# Substitutions in a nanobody against a metal ABC transporter ATPase

The target is a metal ABC transporter ATPase from Bacillaceae.

Target sequence: MLHKVKELQLANRMKKVLKRHGIEIAHQIPGRIRLKSPVWRNNPQMVNPLIQQFKNETRIFSIEYTAETGSLLINYDHSPVDHVMQLEAWVEKIESVSFEGEKR

Starting nanobody, numbered sequentially along the chain: EVQLLESGGGEVQPGGSLRLSCAASGFTFSDSNMSWYRQAPGKQREWVSTIFASGSTYYAESVKGRFTISRDNAKNTLYLQMSSLRAEDTAVYYCATLQYIIEPGTIILINYWGQGTLVTVKP

Computed backbone of the complex, before any changes:
């Protein structure tokens, strides 16, 4: 019961963080998530470093960037019991690259 | 074309050992991270172990201390030494490599998989 409440709180926080950076969760089921952002459209120079953050990630089956729609489709291993925390960690990687690559 | 062929599966008693091999071709093996996955009947495929091009190794908690991943870059071959085998280790074991593909309008990071080799640990 406490574990389930904490998972819901983490998922909501993750969605808010993504939205703050202009990233929408367009589709999500266990093992598959599609992210979209207008700034990714026809912008492989921005997206390539994001994908590179995941090339050593053992639980990623695939990531596909579609330039025309500005989307990232991620297929991943959802068998770990803590897959919501895994998704949060991956969102933090995306956030980290965006902040480090952009000076304010 | 990426090709991965697993071998060395078989039937074994609890507590026994097996060594799996994966022959790889169609990509630069020495530059690639290599992984083992497994799929038990009625379950989803799960990650077992990864060896990086650097030689660094990582293991799922369920196999730590019992399985050892290794590679021979001269033979383009990945290995999994399994010991202290248990009934829950019964599965089809797959060799995999995560490859990076750039094409017009898309960037793809994707796992290529072998056909698998069956490991059965008798109850």
């Amino acid at each position: 019961m406490l574990h389930k409440v904490k998972e819901l709180q983490l998922a909501n926080r993750m969605k808010k963080v993504l939205k703050r950076h202009g990233i929408e969760i367009a589709h999500q089921i266990p093992g598959r998530i599609r992210l979209k952002s207008p700034v990714w459209r026809n912008n492989p120079q921005m997206v390539n470093p994001l994908i590179q953050q995941f090339k050593n990630e053992t639980r990623i089956f695939s990531i596909e960037y579609t330039a025309e729609t500005g989307s990232l489709l991620i297929n991943y291993d959802h068998s770990p019991v803590d897959h919501v925390m895994q998704l949060e960690a991956w969102v933090e990687k995306i956030e980290s690259v965006s902040f480090e690559g952009e000076k304010r | 074309e990426v090709q991965l062929l697993e071998s060395g599966g078989g039937e074994v008693q609890p507590g026994g050992s097996l060594r799996l091999s994966c022959a790889a071709s169609g990509f630069t093996f020495s530059d690639s991270n290599m992984s083992w996955y497994r799929q038990a009947p009625g379950k989803q495929r799960e990650w077992v172990s990864t060896i990086f091009a650097s030689g660094s190794t990582y293991y799922a908690e369920s196999v730590k201390g019992r399985f050892t991943i290794s590679r021979d870059n001269a033979k383009n071959t990945l290995y999994l030494q399994m010991s202290s085998l248990r009934a829950e280790d019964t599965a089809v074991y797959y060799c995999a490599t995560l490859q990076y593909i750039i094409e017009p309008g898309t960037i793809i990071l994707i796992n290529y998989w072998g056909q698998g080799t069956l490991v059965t640990v008798k109850p």

All structures and binding outcomes here come from computation, and none has been measured.

## Trial 1

Binder Ile108 to Arg, in CDR3, scores above the starting design. Both side chains rest against Glu64 on a target strand, while binder Ile110 loses its packing against target Ser62. A positive charge plausibly suits the acidic Glu64 better than a hydrocarbon does, although no salt bridge is modelled. This variant becomes the parent sequence, the one on which further substitutions are made.

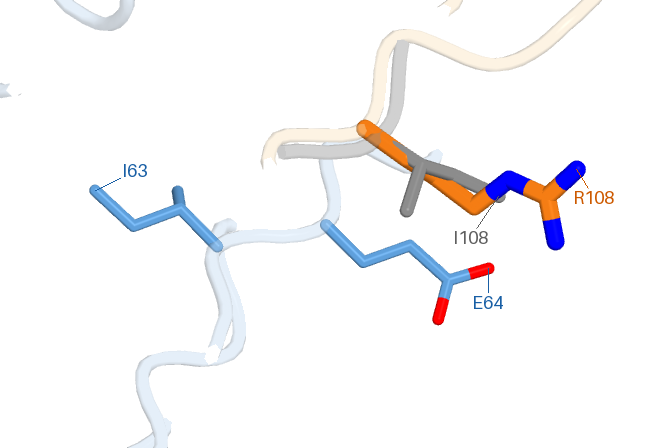
Ile108 to Arg beside target Ile63 and Glu64, with the old side chain gray, the new one orange and target residues blue. Throughout, dashed lines are the polar contacts of just the one model drawn; only those that persist from model to model count as bonds in the text.

## Trial 2

Binder Gly105 to Ile, in CDR3, scores far below the parent sequence. Glycine makes a backbone hydrogen bond with target Ala67, whereas the variant cannot be placed reliably. A branched side chain may crowd this spot or restrict the loop's backbone angles. Gly105 stays.

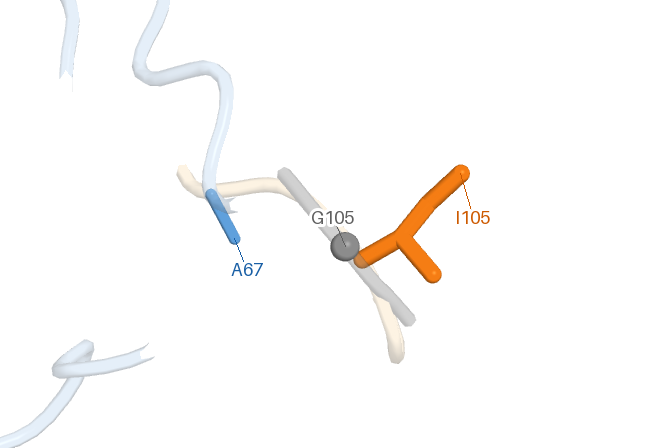
Gly105 to Ile next to target Ala67.

## Trial 3

Binder Phe52 to Tyr in CDR2 and Ile107 to Tyr in CDR3 are together computed to be strongly unfavorable. In the parent sequence, Phe52 lies against target Asn56. Ile107 nestles among target Pro44, Asn48, Ile51 and Tyr65, and its backbone bonds to that of Tyr65. No dependable complex emerges for the variant. A tyrosine ring may be too large for that space between helix and strand, but either substitution could be responsible, and neither is kept.

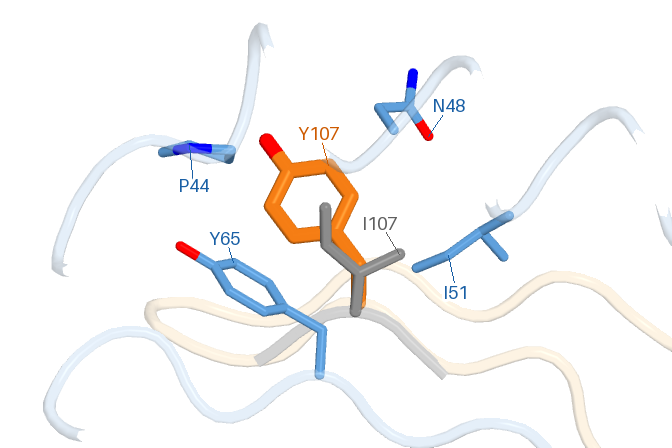
Ile107 to Tyr among target Pro44, Asn48, Ile51 and Tyr65.

## Trial 4

Changing binder Leu109 to Phe, in CDR3, gives a design that scores far below the parent sequence. Leucine sits among target Ile51, Phe54, Lys55 and Ile63, with a main-chain hydrogen bond to Ile63. With phenylalanine, the binder's position becomes uncertain. Both residues are hydrophobic, so the likely problem is fitting a larger, rigid ring. Leu109 is retained.

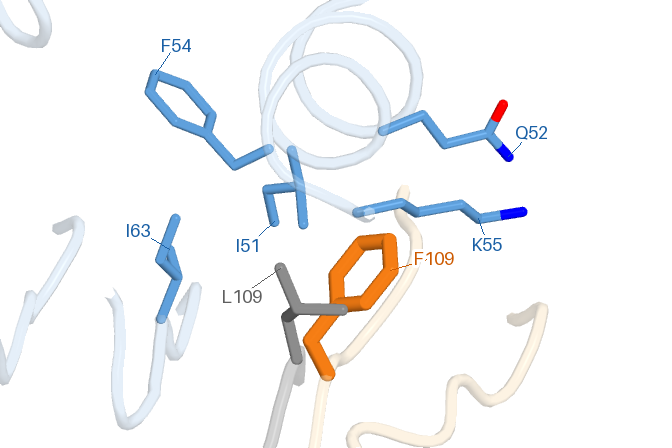
Leu109 to Phe, overlaid on the parent sequence's pose, with target Ile51, Gln52, Phe54, Lys55 and Ile63.

## Trial 5

Binder Phe52 to Leu scores about level with the parent sequence. Leucine meets target Asn56 as the ring did, though binder framework residue Gln44 loses its contact with target Ser79. Aromaticity seems unnecessary at this CDR2 position, but with no clear gain Phe52 stays.

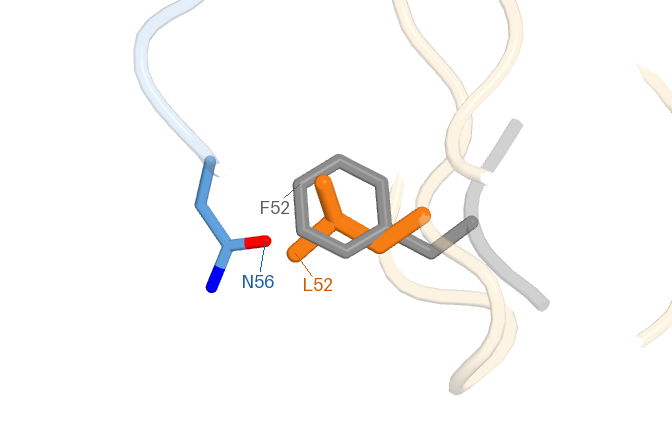
Phe52 to Leu against target Asn56.

## Trial 6

Binder Leu109 to Asn is computed to be highly unfavorable. Leucine's contacts with target Ile51, Phe54, Lys55 and Ile63 give way to an unresolved interface. Asparagine is close to leucine in size, but its amide needs hydrogen-bond partners that this largely nonpolar patch probably cannot supply. The parent sequence is unchanged.

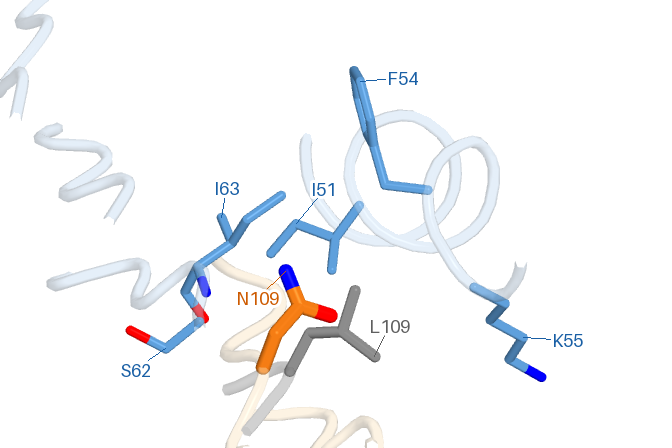
Leu109 to Asn, laid onto the parent sequence's pose, near target Ile51, Phe54, Lys55, Ser62 and Ile63.

## Trial 7

The pairing of binder Asn33 to Val, in CDR1, with Leu109 to Val scores far below the parent sequence. The variant has no trustworthy placement. Valine's side chain cannot reproduce the hydrogen bond from Asn33 to target Asn56, and at position 109 it may be too short to fill the patch around target Phe54. These possible costs cannot be separated, and both substitutions are dropped.

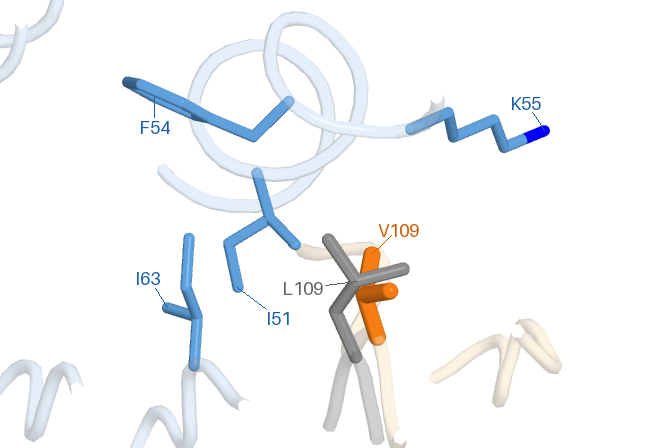
Leu109 to Val, superimposed on the parent sequence's pose, with target Ile51, Phe54, Lys55 and Ile63.

## Trial 8

Binder Arg108 to Asn scores below the parent sequence. Arginine lies against target Glu64, while asparagine's contacts cannot be assigned with confidence. The shorter, neutral amide presumably gives up both reach and charge complementarity, suggesting that polarity alone is not enough. Arg108 remains.

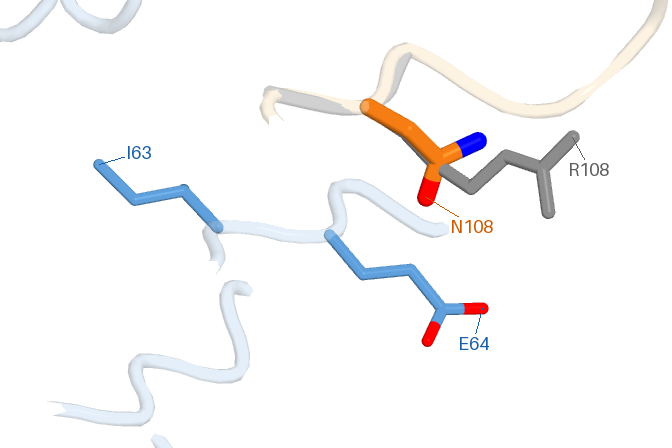
Arg108 to Asn beside target Ile63 and Glu64.

## Trial 9

In CDR3, binder Asn111 to Glu is computed to be strongly unfavorable. Asparagine hydrogen-bonds to the backbone of target Ile60, and meets target Phe61 through both packing and a backbone-to-backbone bond. The variant finds no convincing arrangement. Glutamate is longer and its carboxylate cannot donate a hydrogen bond, so it probably fails to replace the link to Ile60. It is not kept.

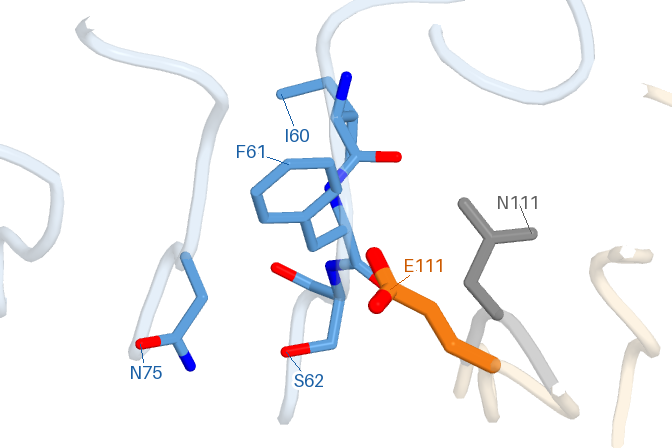
Asn111 to Glu, overlaid on the parent sequence's pose, near target Ile60, Phe61, Ser62 and Asn75.

## Trial 10

With binder Ile107 to His and Arg108 to Asn, the design scores far below the parent sequence. The original residues contact the site around target Ile51 and Tyr65, and target Glu64, respectively; the new interface is uncertain. Asn108 alone costs less in trial 8, which suggests that a polar ring at position 107 adds its own penalty. Neither substitution is carried forward.

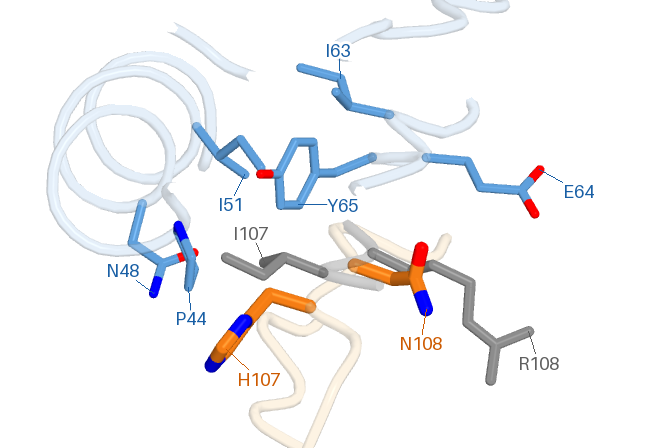
Ile107 to His and Arg108 to Asn with target Pro44, Asn48, Ile51, Ile63, Glu64 and Tyr65.

## Trial 11

Binder Arg108 to His is computed to be very unfavorable. No reliable structure shows whether the contact with target Glu64 survives. Although often grouped with the basic residues, histidine is mostly uncharged at neutral pH, and its compact ring is probably a poor stand-in for arginine's long, flexible chain. Arginine stays.

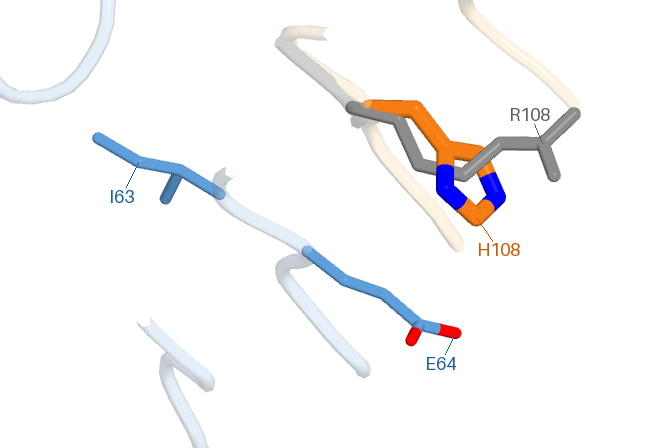
Arg108 to His near target Ile63 and Glu64.

## Trial 12

Binder Ile107 to Val scores far below the parent sequence. Isoleucine spans target Pro44, Asn48 and Ile51 on the helix and Tyr65 on the strand, but the valine variant has no well-defined position. Valine keeps the branching and hydrophobicity with one carbon fewer, so the site appears sensitive to how fully it is filled. Ile107 is retained.

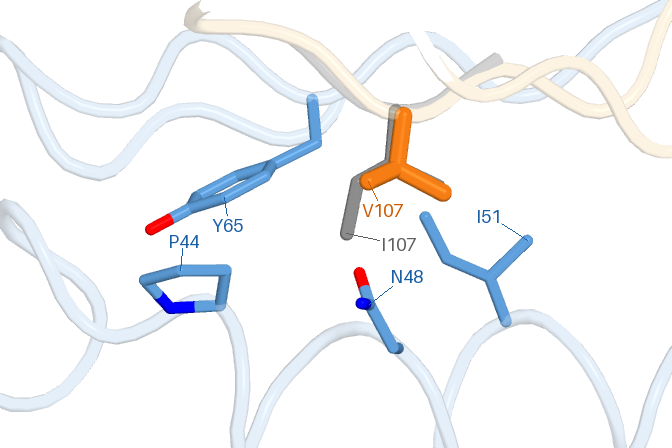
Ile107 to Val among target Pro44, Asn48, Ile51 and Tyr65.

## Trial 13

Together, binder Arg108 to Pro and Asn111 to Asp are computed to be strongly unfavorable. The earlier contacts, with target Glu64 and with target Ile60 and Phe61, cannot be confirmed in the variant. Proline removes a charge and may distort the binder strand, while aspartate removes a hydrogen-bond donor. This trial does not apportion the loss, and both are discarded.

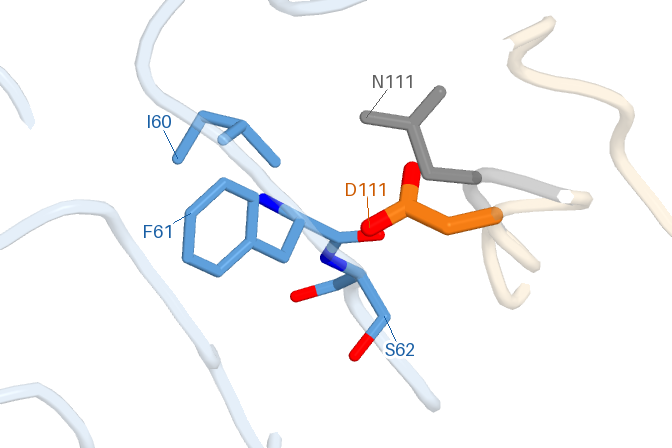
Asn111 to Asp, laid onto the parent sequence's pose, with target Ile60, Phe61 and Ser62.

## Trial 14

Binder Tyr100 to Ala with Ile110 to Val, both in CDR3, scores far below the parent sequence. Tyr100 hydrogen-bonds to target Asn48 and Gln52 and leans on Ile51 and Gln52, whereas Ile110 only grazes target Phe61 and Ser62. The variant cannot be positioned with confidence. Alanine may leave the target helix too exposed, but the effect of valine is not isolated. The parent sequence stands.

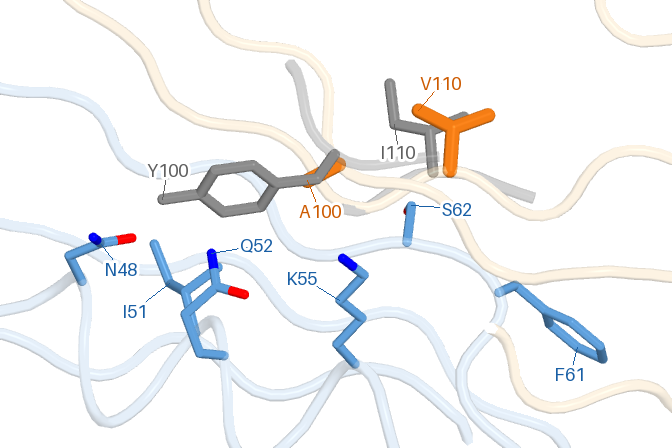
Tyr100 to Ala and Ile110 to Val with target Asn48, Ile51, Gln52, Lys55, Phe61 and Ser62.

## Trial 15

Binder Ile107 to Lys is computed to be highly unfavorable. Isoleucine's packing against target Pro44, Asn48, Ile51 and Tyr65 has no dependable counterpart in the variant. Lysine would bring a charge among neighbours that offer no opposite charge, probably making it costly to shed water. The substitution is dropped.

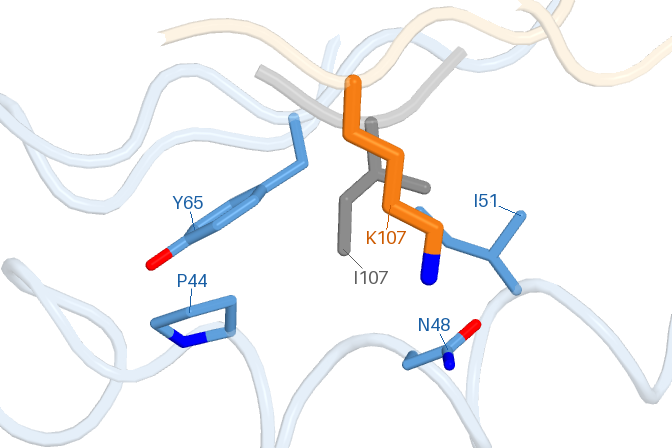
Ile107 to Lys, superimposed on the parent sequence's pose, among target Pro44, Asn48, Ile51 and Tyr65.

## Trial 16

On its own, binder Asn111 to Asp scores far below the parent sequence. The resulting complex is too uncertain to assign contacts. Aspartate nearly matches asparagine's shape, so the likely causes are its negative charge and its inability to donate a hydrogen bond to the backbone of target Ile60. A large loss thus occurs even without the proline of trial 13. Asn111 stays.

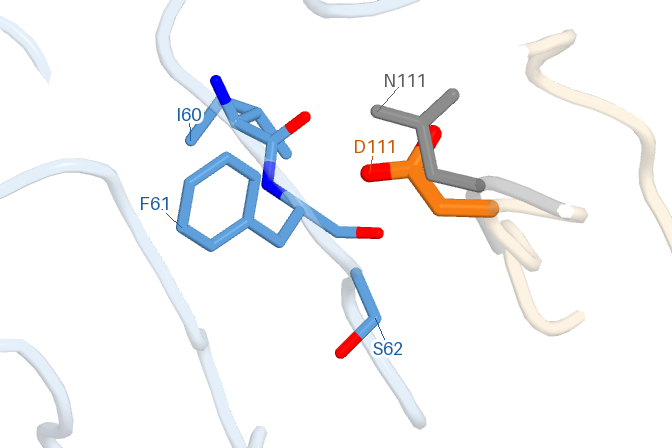
Asn111 to Asp, overlaid on the parent sequence's pose, beside target Ile60, Phe61 and Ser62.

## Trial 17

Binder Tyr58 to Glu, in CDR2, is computed to be favorable. Tyrosine has no consistent contact with the target, and glutamate only brushes Thr58 in a target loop, so the contacts do not explain the gain. Glu58 joins Arg108 in the parent sequence.

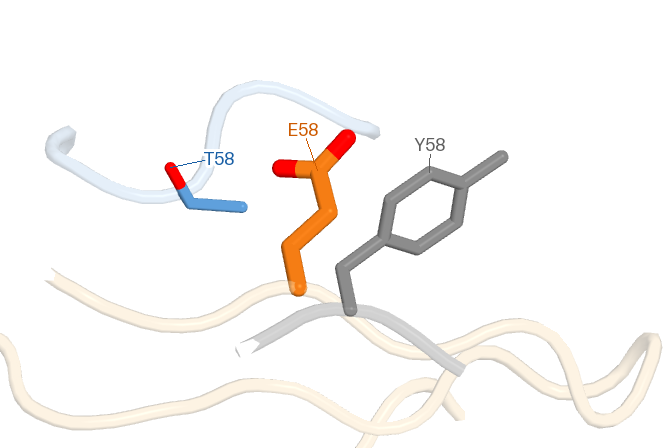
Binder Tyr58 to Glu near target Thr58.

## Trial 18

Binder Asn111 to Phe scores far below the parent sequence. Phenylalanine keeps the backbone bond with target Phe61 and packs against that residue, but loses the hydrogen bond to the target Ile60 backbone. Elsewhere, binder Thr106 loses its bond to the target Tyr65 backbone, and binder Trp113 its contact with Phe61. The ring's packing apparently cannot repay these losses, and asparagine is retained.

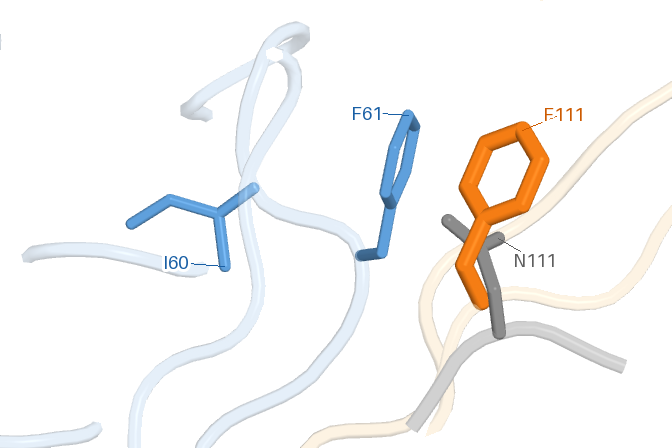
Asn111 to Phe beside target Ile60 and Phe61.

## Trial 19

Combining binder Tyr100 to Leu and Thr106 to Tyr, both in CDR3, yields a design that scores above the parent sequence. Leu100 gives up the hydrogen bonds to target Asn48 and Gln52, and only skims those residues and Ile51. Position 106 trades its bond to the target Tyr65 backbone for packing against target Thr66, and binder Asn33 gains a bond to the target Lys55 backbone. The new contacts may outweigh the old, though neither substitution can be credited alone. Both are kept.

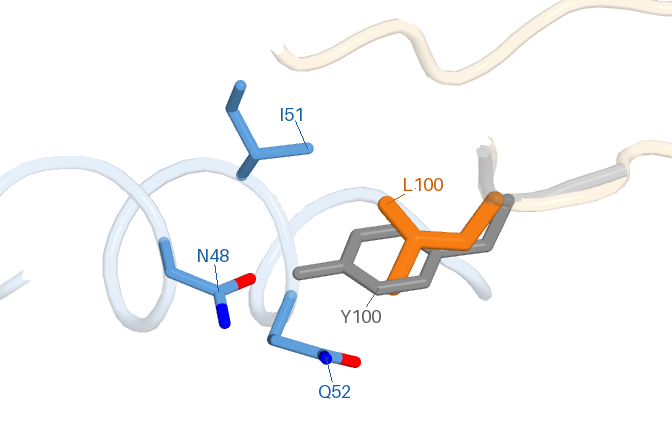
Tyr100 to Leu with target Asn48, Ile51 and Gln52.

## The resulting design

The best design carries Tyr58 to Glu, Tyr100 to Leu, Thr106 to Tyr and Ile108 to Arg. It scores far above the start, and its interface is predicted with moderate confidence.

Final sequence: EVQLLESGGGEVQPGGSLRLSCAASGFTFSDSNMSWYRQAPGKQREWVSTIFASGSTEYAESVKGRFTISRDNAKNTLYLQMSSLRAEDTAVYYCATLQLIIEPGYIRLINYWGQGTLVTVKP

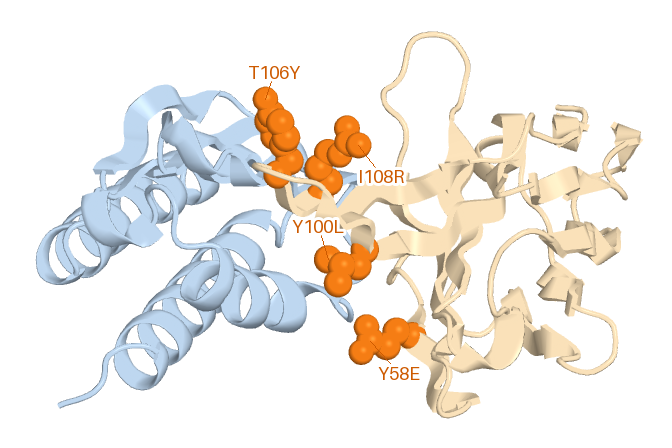
The whole final complex, with the target pale blue, the binder pale orange and side chains that differ from the start as orange spheres.

## What this target wants from a binder

The predictions favor a CDR3 that runs alongside the target's strand, with binder positions 105, 107, 109 and 111 bonding backbone to backbone with target Ala67, Tyr65, Ile63 and Phe61. They favor glycine at 105, and closely fitting aliphatic side chains, Ile107 and Leu109, between the target's helix and strand. Position 108 does best with arginine beside target Glu64, and position 111 with asparagine, whose amide can bond to the target Ile60 backbone.

Around this core, binder Asn33 and Phe52 meet target Asn56, with leucine serving about equally at 52. Binder Tyr37, Trp47 and Thr50 contact target Thr58, and binder Trp113 contacts target Phe61, though these positions are untested. Binder Glu58 is favored for unclear reasons, and Leu100 and Tyr106 are supported only as a pair.

The predictions argue against bulk at 105, a shorter or charged residue at 107, a short neutral one at 108, an aromatic or polar one at 109, and an acidic or aromatic one at 111. Even conservative substitutions in this stretch can carry a large computed cost.